# Substitutions in a minibinder directed at DinB

The binder covers a mixed surface on the Bacillaceae damage-inducible protein DinB: a helical face with both charged and nonpolar side chains, bordered by loops that expose hydrophobic residues and backbone.

Target sequence: MNLEKTIQHLFAYHVWGTEKMLRHLEDKAEGFYNLEITSVFPSIKAVVDHVLEVDDLWFSRMIGRTAGVILTESPKEAREKFSVLHEEITAYLNSVDPLENITYKTSQGETFQNSVEELITHLVNHGTYHRGNLSAMLRQQGIPGGSTDYIYFLRENSLKSKQ

Starting sequence of the 89-residue minibinder: NNDDDEEIAELADLLARGELTPEEVLAILGVNDGDENVSTSQSWKDAEKQKKAVLVLRRAARRSSSPEIARRANEVAEKYIAKAEKLLL

The predicted pose of the binder on its target:
Amino acid sequence: MNLEKTIQHLFAYHVWGTEKMLRHLEDKAEGFYNLEITSVFPSIKAVVDHVLEVDDLWFSRMIGRTAGVILTESPKEAREKFSVLHEEITAYLNSVDPLENITYKTSQGETFQNSVEELITHLVNHGTYHRGNLSAMLRQQGIPGGSTDYIYFLRENSLKSKQ
Amino acid sequence: NNDDDEEIAELADLLARGELTPEEVLAILGVNDGDENVSTSQSWKDAEKQKKAVLVLRRAARRSSSPEIARRANEVAEKYIAKAEKLLL
Repeated sequence: MNLEKTIQHLFAYHVWGTEKMLRHLEDKAEGFYNLEITSVFPSIKAVVDHVLEVDDLWFSRMIGRTAGVILTESPKEAREKFSVLHEEITAYLNSVDPLENITYKTSQGETFQNSVEELITHLVNHGTYHRGNLSAMLRQQGIPGGSTDYIYFLRENSLKSKQ
Repeated sequence: NNDDDEEIAELADLLARGELTPEEVLAILGVNDGDENVSTSQSWKDAEKQKKAVLVLRRAARRSSSPEIARRANEVAEKYIAKAEKLLL
């Protein structure tokens, strides 16, 4: 499998995991999204907003636009915003050289350069990391953590292929 | 809870009409320029208030017929956009 197809597949996992987690959150009682939880992040909303902003930041850097400031009122609103953004990223990945270098500055003013492949891999890792935070926070509240491990994505794809 | 969009719209309308200043919006939202060492959870709470203020200020700037109000609102918003970017890294 070539690098382009591998990165598209890895990003498809990120899309799937994000969607599945947010649908899981949509099933929860009103007010749960904003509920204060003793954790690194103060609420489920804070983690979701953070992941959405980081996805938007890196994509904005890849295409030369200014990133937005994002707050969401519900898991449904967040899922809709992720869906729009992830469709844009998917389309971009179909048309870009994954080895193209992106030059960017950190908030401290340092200049770095990374390939599209490296930055997409970062987004996927970052999203997976924070879905771990979400799972732990859910379990603190007595709720199942969600089933978004990569192996489940692979198993679902295998079942679709056998149809 | 589902009232954040309503609060943002109301504060933005008041600011756009000149009935509030950007500083009064910051005060109402509880925005703090805390430079002291705070817990990580408190830093995220402070950032959430700052982001809400940016959304109010940007909306007011887009809706105001006063170039002076729009300019001031955008100037204040830029300060907190830079702070928000630091938290993303």

All structures and binding changes here come from computational assessment of predicted interfaces, not from measurement. Each mutant is built on, and compared with, the best design so far, called the template.

## Helix 3 and the target's Glu36–Pro42 loop

The first mutant changes binder asparagine 2 to aspartate and lysine 45 to arginine. Asn2 grazes target Glu73, while binder Lys45 forms a salt bridge with target Glu36 and rests on Pro42. The variant is predicted to bind less tightly than the template. No reliable pose emerges. Arginine keeps the charge, so either its shape or the added acid near Glu73 may be responsible.

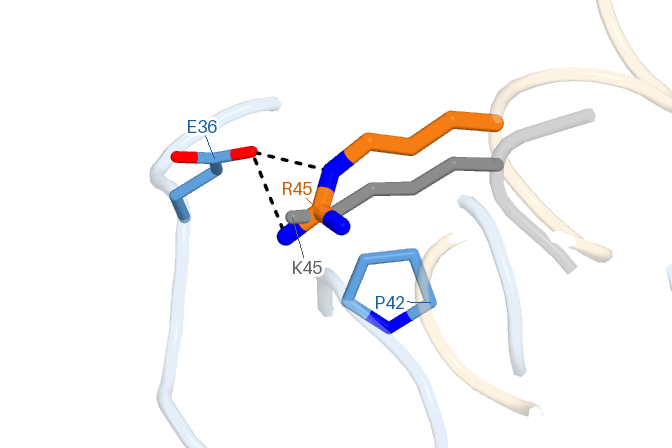
Lysine 45 to arginine near target Glu36 and Pro42, with the old side chain gray, the new one orange and target residues blue. In every panel, a dashed line is a polar contact in that particular model; the text follows the consensus of the predictions, so the two can differ.

Next, binder threonine 40 changes to lysine and lysine 51 to valine. Thr40 brushes target Val40; Lys51 lies against target Glu53, Val69 and Leu71 and pairs with the Glu53 charge. Predicted affinity is reduced, and the binder's placement becomes uncertain. Valine has neither lysine's reach nor its charge, a plausible cause, although position 40 may contribute.

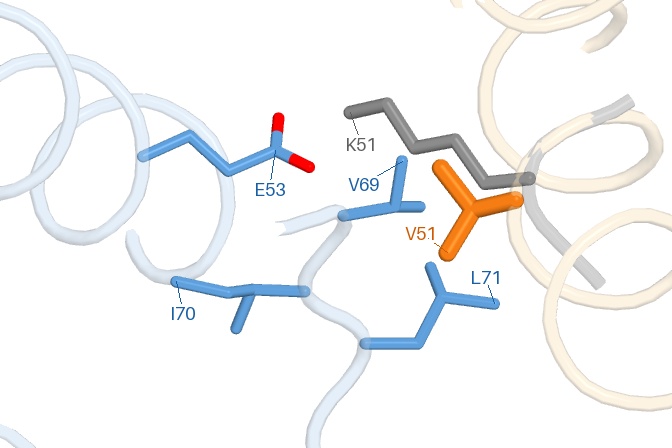
Lysine 51 to valine, laid onto the earlier pose, with target Glu53, Val69, Ile70 and Leu71.

Binder asparagine 2 to lysine accompanies tryptophan 44 to valine. Asn2 is marginal to target Glu73, whereas Trp44 nestles against target Phe41, Pro42 and His50. Together the changes decrease computed affinity. The complex is not reliably modelled, perhaps because valine cannot cover the surface that the indole ring does.

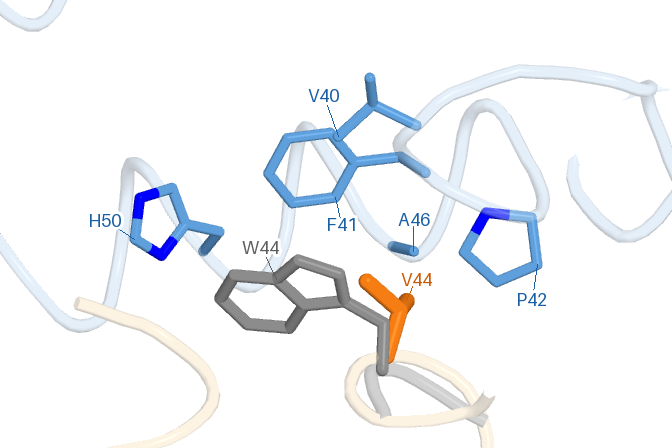
Tryptophan 44 to valine, laid onto the earlier pose, near target Phe41, Pro42 and His50.

Binder threonine 40, in light contact with target Val40, changes to proline. This substitution seems to enhance predicted affinity, and the mutant becomes the template. Proline makes the same light contact, so contacts do not explain the gain. Its ring may stiffen the backbone beside binder Ser41, which hydrogen-bonds to Val40.

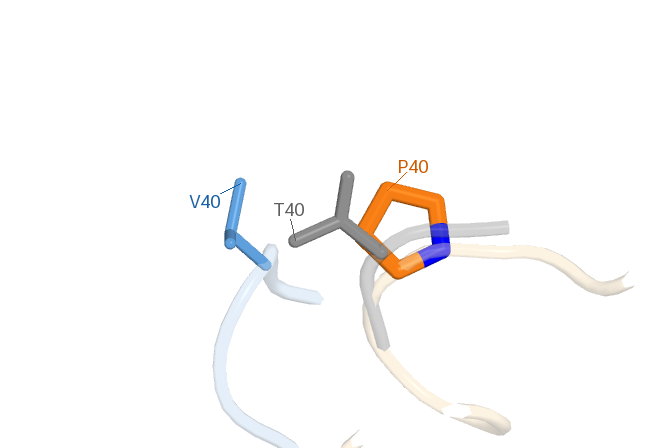
Threonine 40 to proline beside target Val40.

## The chain termini and helix 3

Binder serine 41 changes to alanine and leucine 88 to arginine. Ser41 shares a main-chain hydrogen bond with target Val40, and Leu88 sits against target Glu53, Val54 and Leu57. The variant is expected to bind much less tightly than the template. It has no dependable pose. Alanine can still form backbone bonds, which casts suspicion on the arginine charge entering a largely nonpolar site, but neither substitution is tested alone.

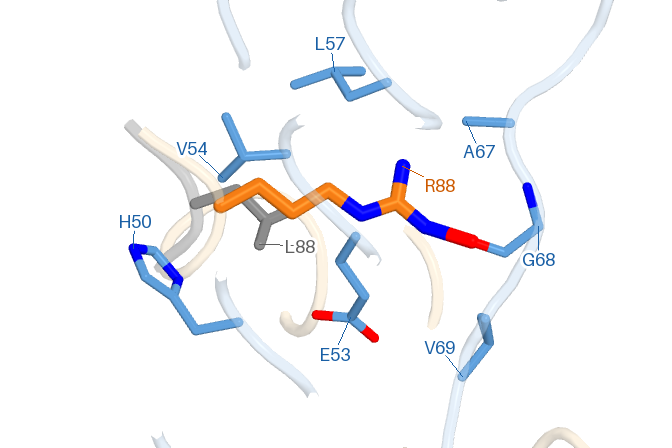
Leucine 88 to arginine near target Glu53, Val54 and Leu57.

The next mutant changes binder aspartate 4 to threonine, proline 40 to phenylalanine and lysine 45 to asparagine. Asp4 lies against target Glu73 and bonds to it through the backbone, despite their like charges. Pro40 skims target Val40, and binder Lys45 engages target Glu36 and Pro42. Modelled affinity is sharply reduced, with no settled docking. Losing the salt bridge and losing proline's rigidity could both matter.

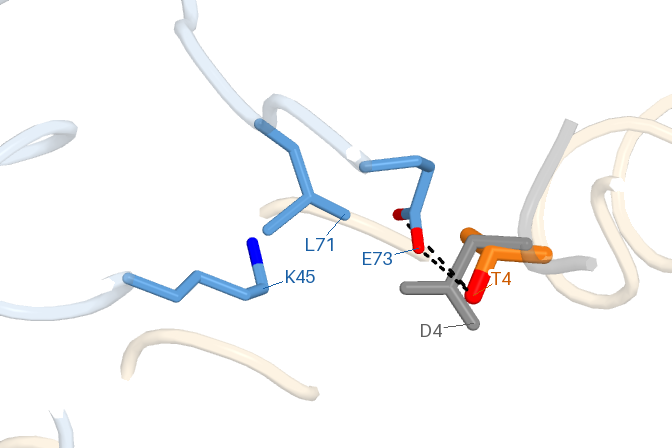
Aspartate 4 to threonine near target Lys45, Leu71 and Glu73.

Binder aspartate 3, at the fringe of target Glu73, changes to lysine, and lysine 45, the partner of target Glu36 and Pro42, to alanine. The pair greatly decreases predicted affinity. The pose is again unresolved. Arginine, asparagine and alanine at position 45 all accompany losses, suggesting a preference for lysine itself, though each comes with other substitutions.

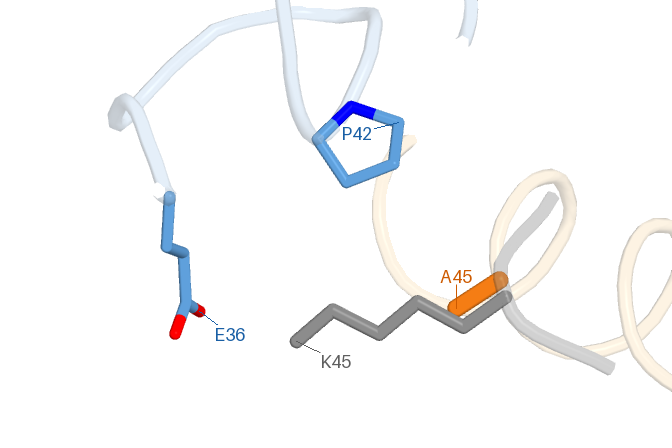
Lysine 45 to alanine near target Glu36 and Pro42.

Binder aspartate 3 to serine is combined with leucine 89 to glutamine. Asp3 only grazes target Glu73, and the terminal Leu89 loosely approaches target Leu57, Trp58, Arg61 and Ser107. The combination seems to enhance computed affinity greatly, and both substitutions enter the template. Gln89 hydrogen-bonds to target Arg61, Ser107 and Gln108 and rests against Thr106, while Ser3 stays peripheral. An amide that both donates and accepts hydrogen bonds probably suits this polar rim, although removing an acid near Glu73 may also help.

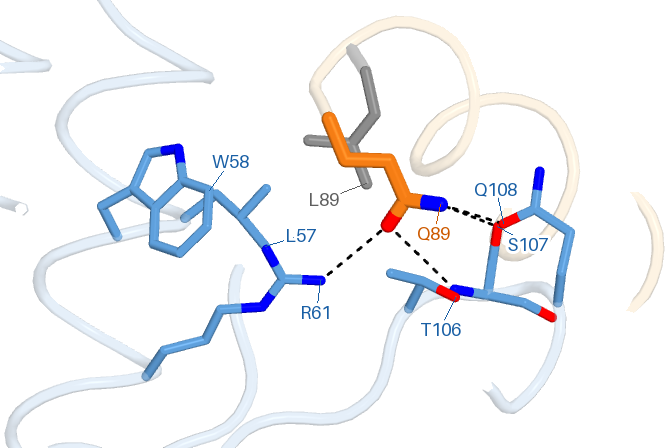
Leucine 89 to glutamine near target Arg61, Thr106, Ser107 and Gln108.

## Helix 3, its preceding loop and the target's Leu71–Glu73 edge

Binder tryptophan 44 changes to valine and lysine 51 to leucine. Trp44 covers target Phe41, Pro42 and His50, and Lys51 spans target Glu53, Val69 and Leu71. By prediction, the variant should bind far less tightly than the template. No trustworthy pose remains. Both replacements are hydrophobic, but valine lacks the broad ring and leucine cannot form a salt bridge, which may explain the loss.

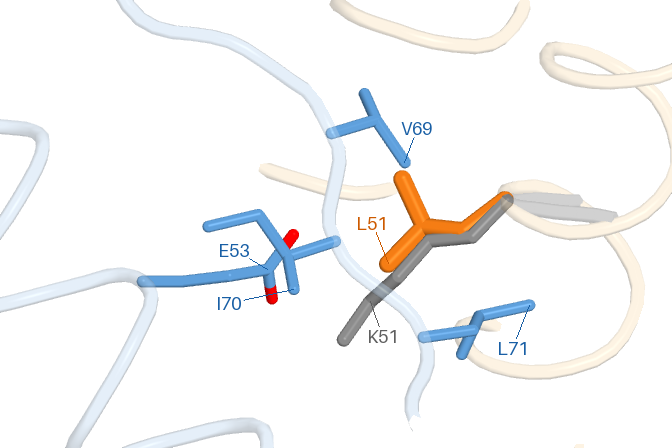
Lysine 51 to leucine, laid onto the earlier pose, with target Glu53, Val69, Ile70 and Leu71.

Binder glutamate 36, a loop residue with no lasting target contact, changes to proline. Predicted affinity is essentially unchanged, and the template is retained. Proline also stays clear of the target, and stiffening this loop apparently offers little.

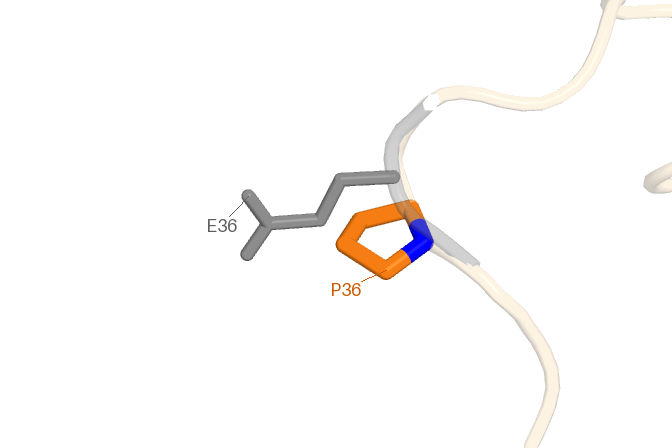
Binder glutamate 36 to proline, with no target residue close enough to draw.

Binder glutamate 48 changes to histidine and alanine 84 to valine. Glu48 forms a salt bridge with target Lys45, while Ala84 has no stable partner on the target. These changes increase modelled affinity, and both are carried forward. His48 gives up the salt bridge and lies against target Leu71, and Val84 just reaches target Glu53. The added packing may outweigh the lost charge pair. Relief from target Asp49, close to Glu48 in the starting design, is another possibility.

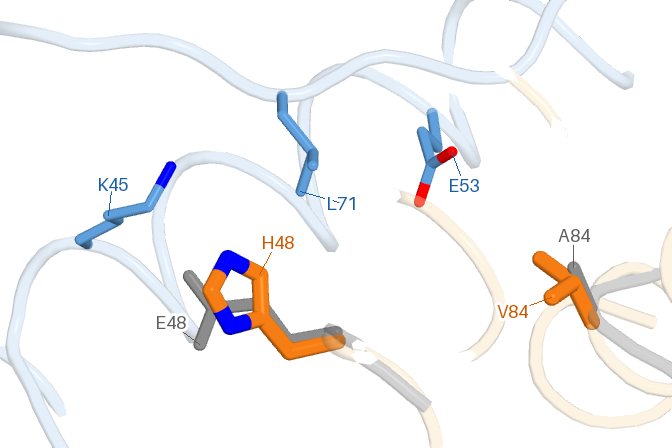
Glutamate 48 to histidine and alanine 84 to valine, with target Lys45, Glu53 and Leu71.

Binder aspartate 5 to serine comes with serine 43 to glutamine and isoleucine 81 to valine. Asp5 makes a backbone hydrogen bond to target Glu73 but holds its charge near both Glu73 and Glu77; the other two make no persistent contact. The set seems to enhance predicted affinity and becomes the template. Ser5 keeps the backbone bond and gains further hydrogen bonding to Glu73, while Gln43 and Val81 stay off the interface. Trading repulsion for a hydroxyl donor is the likeliest explanation, though it is not isolated.

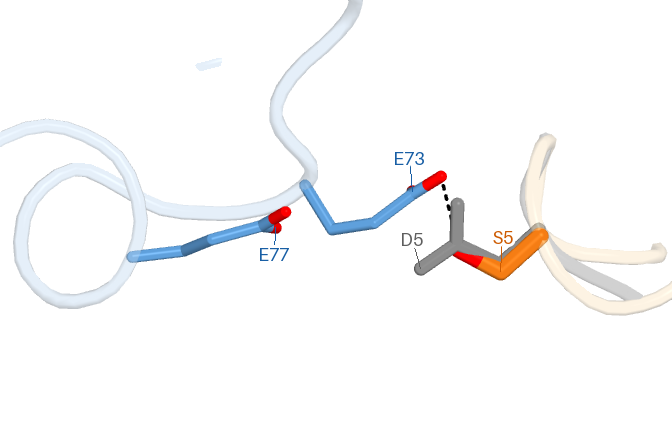
Aspartate 5 to serine near target Glu73 and Glu77.

## The N-terminus and helix 3 beside target Lys45 and Leu71

Binder aspartate 4 changes to glutamate and histidine 48 to phenylalanine. In this template Asp4 forms a salt bridge with target Lys45 as well as its backbone bond to Glu73, and His48 rests on target Leu71. The variant is expected to bind less tightly than the template. Glu4 keeps these interactions but brings its charge close to Glu73. Phe48 touches target Lys45 and Leu71, while binder Lys52 loses its contact with Leu71. Repulsion from the longer acid, or displacement by the phenyl ring, could account for the decline.

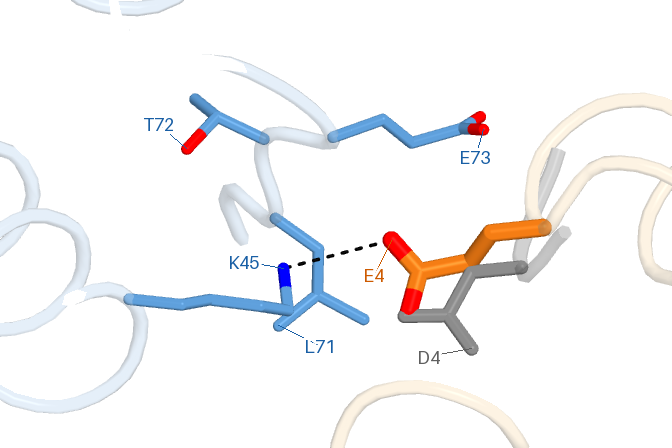
Aspartate 4 to glutamate near target Lys45, Leu71, Thr72 and Glu73.

Binder serine 3 changes to tyrosine, aspartate 4 to lysine and lysine 86 to leucine. Ser3 skirts target Glu73, Asp4 holds target Lys45 and Glu73, and Lys86 leans on target Gln108. Computed affinity is greatly reduced. Tyr3 spreads over target Leu71, Thr72 and Glu73, and Leu86 meets Ser107 and Gln108, but Lys4 loses both the salt bridge and the backbone bond. Broader packing apparently cannot make up for those polar interactions.

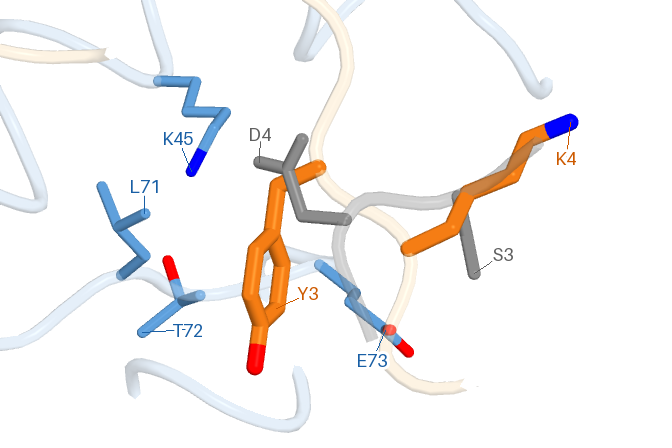
Serine 3 to tyrosine and aspartate 4 to lysine, with the old binder laid onto the new pose, near target Lys45, Leu71, Thr72 and Glu73.

Binder serine 3 to histidine is joined by serine 41 to aspartate and lysine 52 to valine. Ser3 is marginal to target Glu73, Ser41 bonds to the target Val40 backbone, and Lys52 lies on target Leu71. The changes strongly decrease predicted affinity. His3 remains marginal, Asp41 loses the backbone bond, and Val52 scarcely reaches Leu71. Binder Lys45 also slips off target Pro42, suggesting that helix 3 loosens at more than one point.

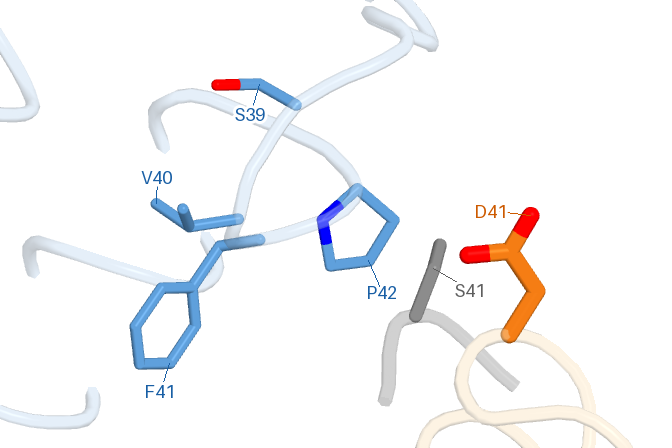
Serine 41 to aspartate beside target Ser39, Val40, Phe41 and Pro42.

## The target's Val69 patch and the binder's outlying positions

Binder arginine 62 changes to lysine and valine 81 to tyrosine; neither original residue consistently touches the target. The pair seems to leave modelled affinity intact, and the template stands. Lys62 stays away, while Tyr81 reaches target Val69. Binder Glu85 leaves target Leu57 to hydrogen-bond with Ser107, and binder Lys52 loses target Leu71. The gains and losses may simply cancel.

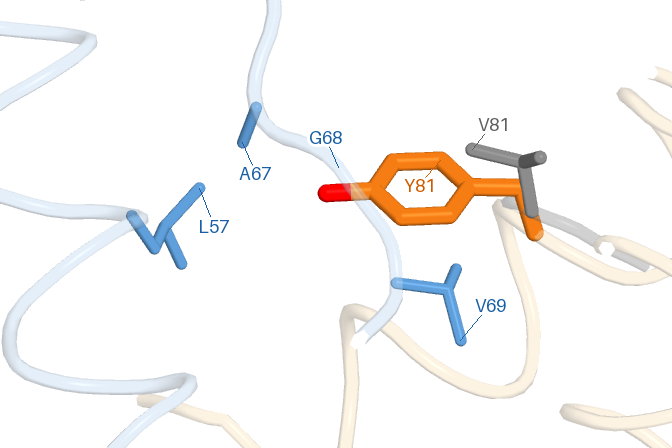
Valine 81 to tyrosine near target Leu57, Ala67, Gly68 and Val69.

Binder aspartate 4 changes to lysine, lysine 51 to tyrosine and glutamine 89 to leucine. Asp4 pairs with target Lys45, Lys51 pairs with target Glu53, and Gln89 bonds to target Arg61, Ser107 and Gln108. The variant is predicted to bind much less tightly than the template. It cannot be placed with confidence. None of the new side chains can supply the salt bridge or amide it replaces, so all may share in the loss.

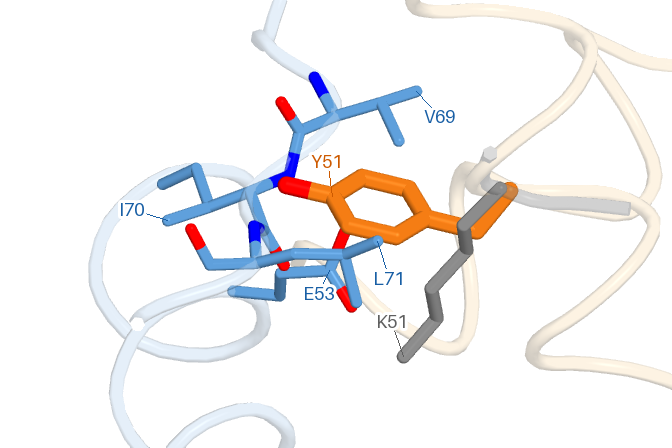
Lysine 51 to tyrosine, laid onto the earlier pose, with target Glu53, Val69, Ile70 and Leu71.

Binder leucine 14, in helix 1 and without sustained target contact, changes to methionine. Predicted affinity is about the same, and the substitution is not adopted. Methionine likewise stays off the target, as might be expected of a conservative exchange outside the interface.

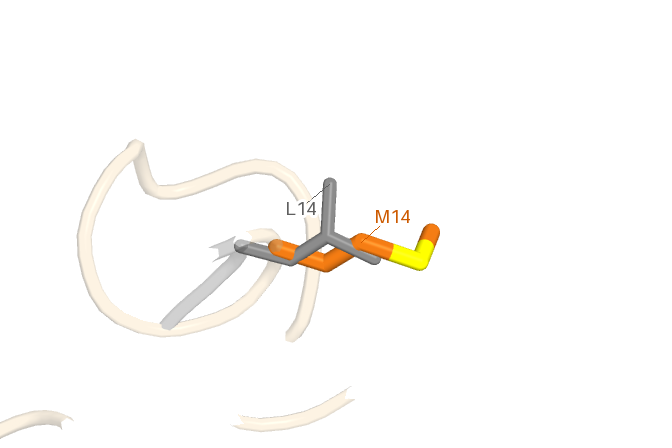
Leucine 14 to methionine, with no target residue close enough to draw.

## The interface as a whole

The best design is the last template, which has a confidently modelled interface and is predicted to bind far better than the start. Its substitutions yield Ser3, Ser5, Pro40, Gln43, His48, Val81, Val84 and Gln89.

Final sequence: NNSDSEEIAELADLLARGELTPEEVLAILGVNDGDENVSPSQQWKDAHKQKKAVLVLRRAARRSSSPEIARRANEVAEKYVAKVEKLLQ

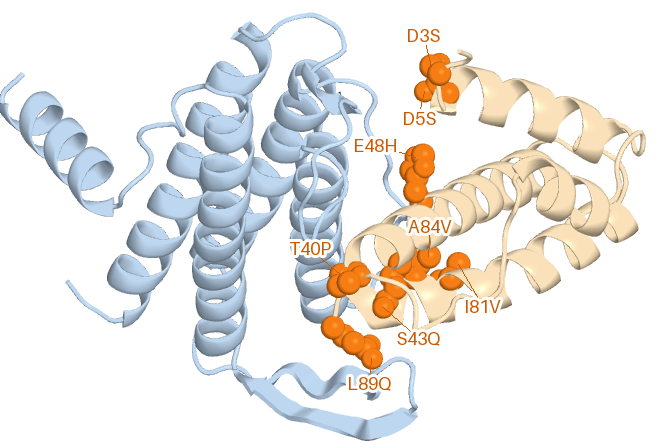
The final complex, with the target pale blue, the binder pale orange and side chains that differ from the start as orange spheres.

The predictions favor a binder that covers the target's nonpolar patches and matches the polar groups around them. Helix 3 supplies a large aromatic, Trp44, for target Phe41, Pro42 and His50, and lysines at 45 and 51, whose carbon chains pack while their amines pair with target Glu36 and Glu53. Binder His48, Lys52, Val54 and Leu55 cover target Val69 and Leu71, and binder Leu88 covers target Val54 and Leu57. Proline is favored at binder position 40, beside the backbone bond from Ser41 to target Val40.

At the binder's termini, the predictions favor a short acid at position 4 for target Lys45, a small hydroxyl at 5 for target Glu73, and an amide at 89 for target Arg61, Ser107 and Gln108. They disfavor shrinking Trp44, replacing Lys45 or Lys51, placing a charge at 41 or 88, reversing the charge at 4, and crowding acids against target Glu73. Most of these preferences are inferred from combined substitutions; only the gain from Pro40 is isolated.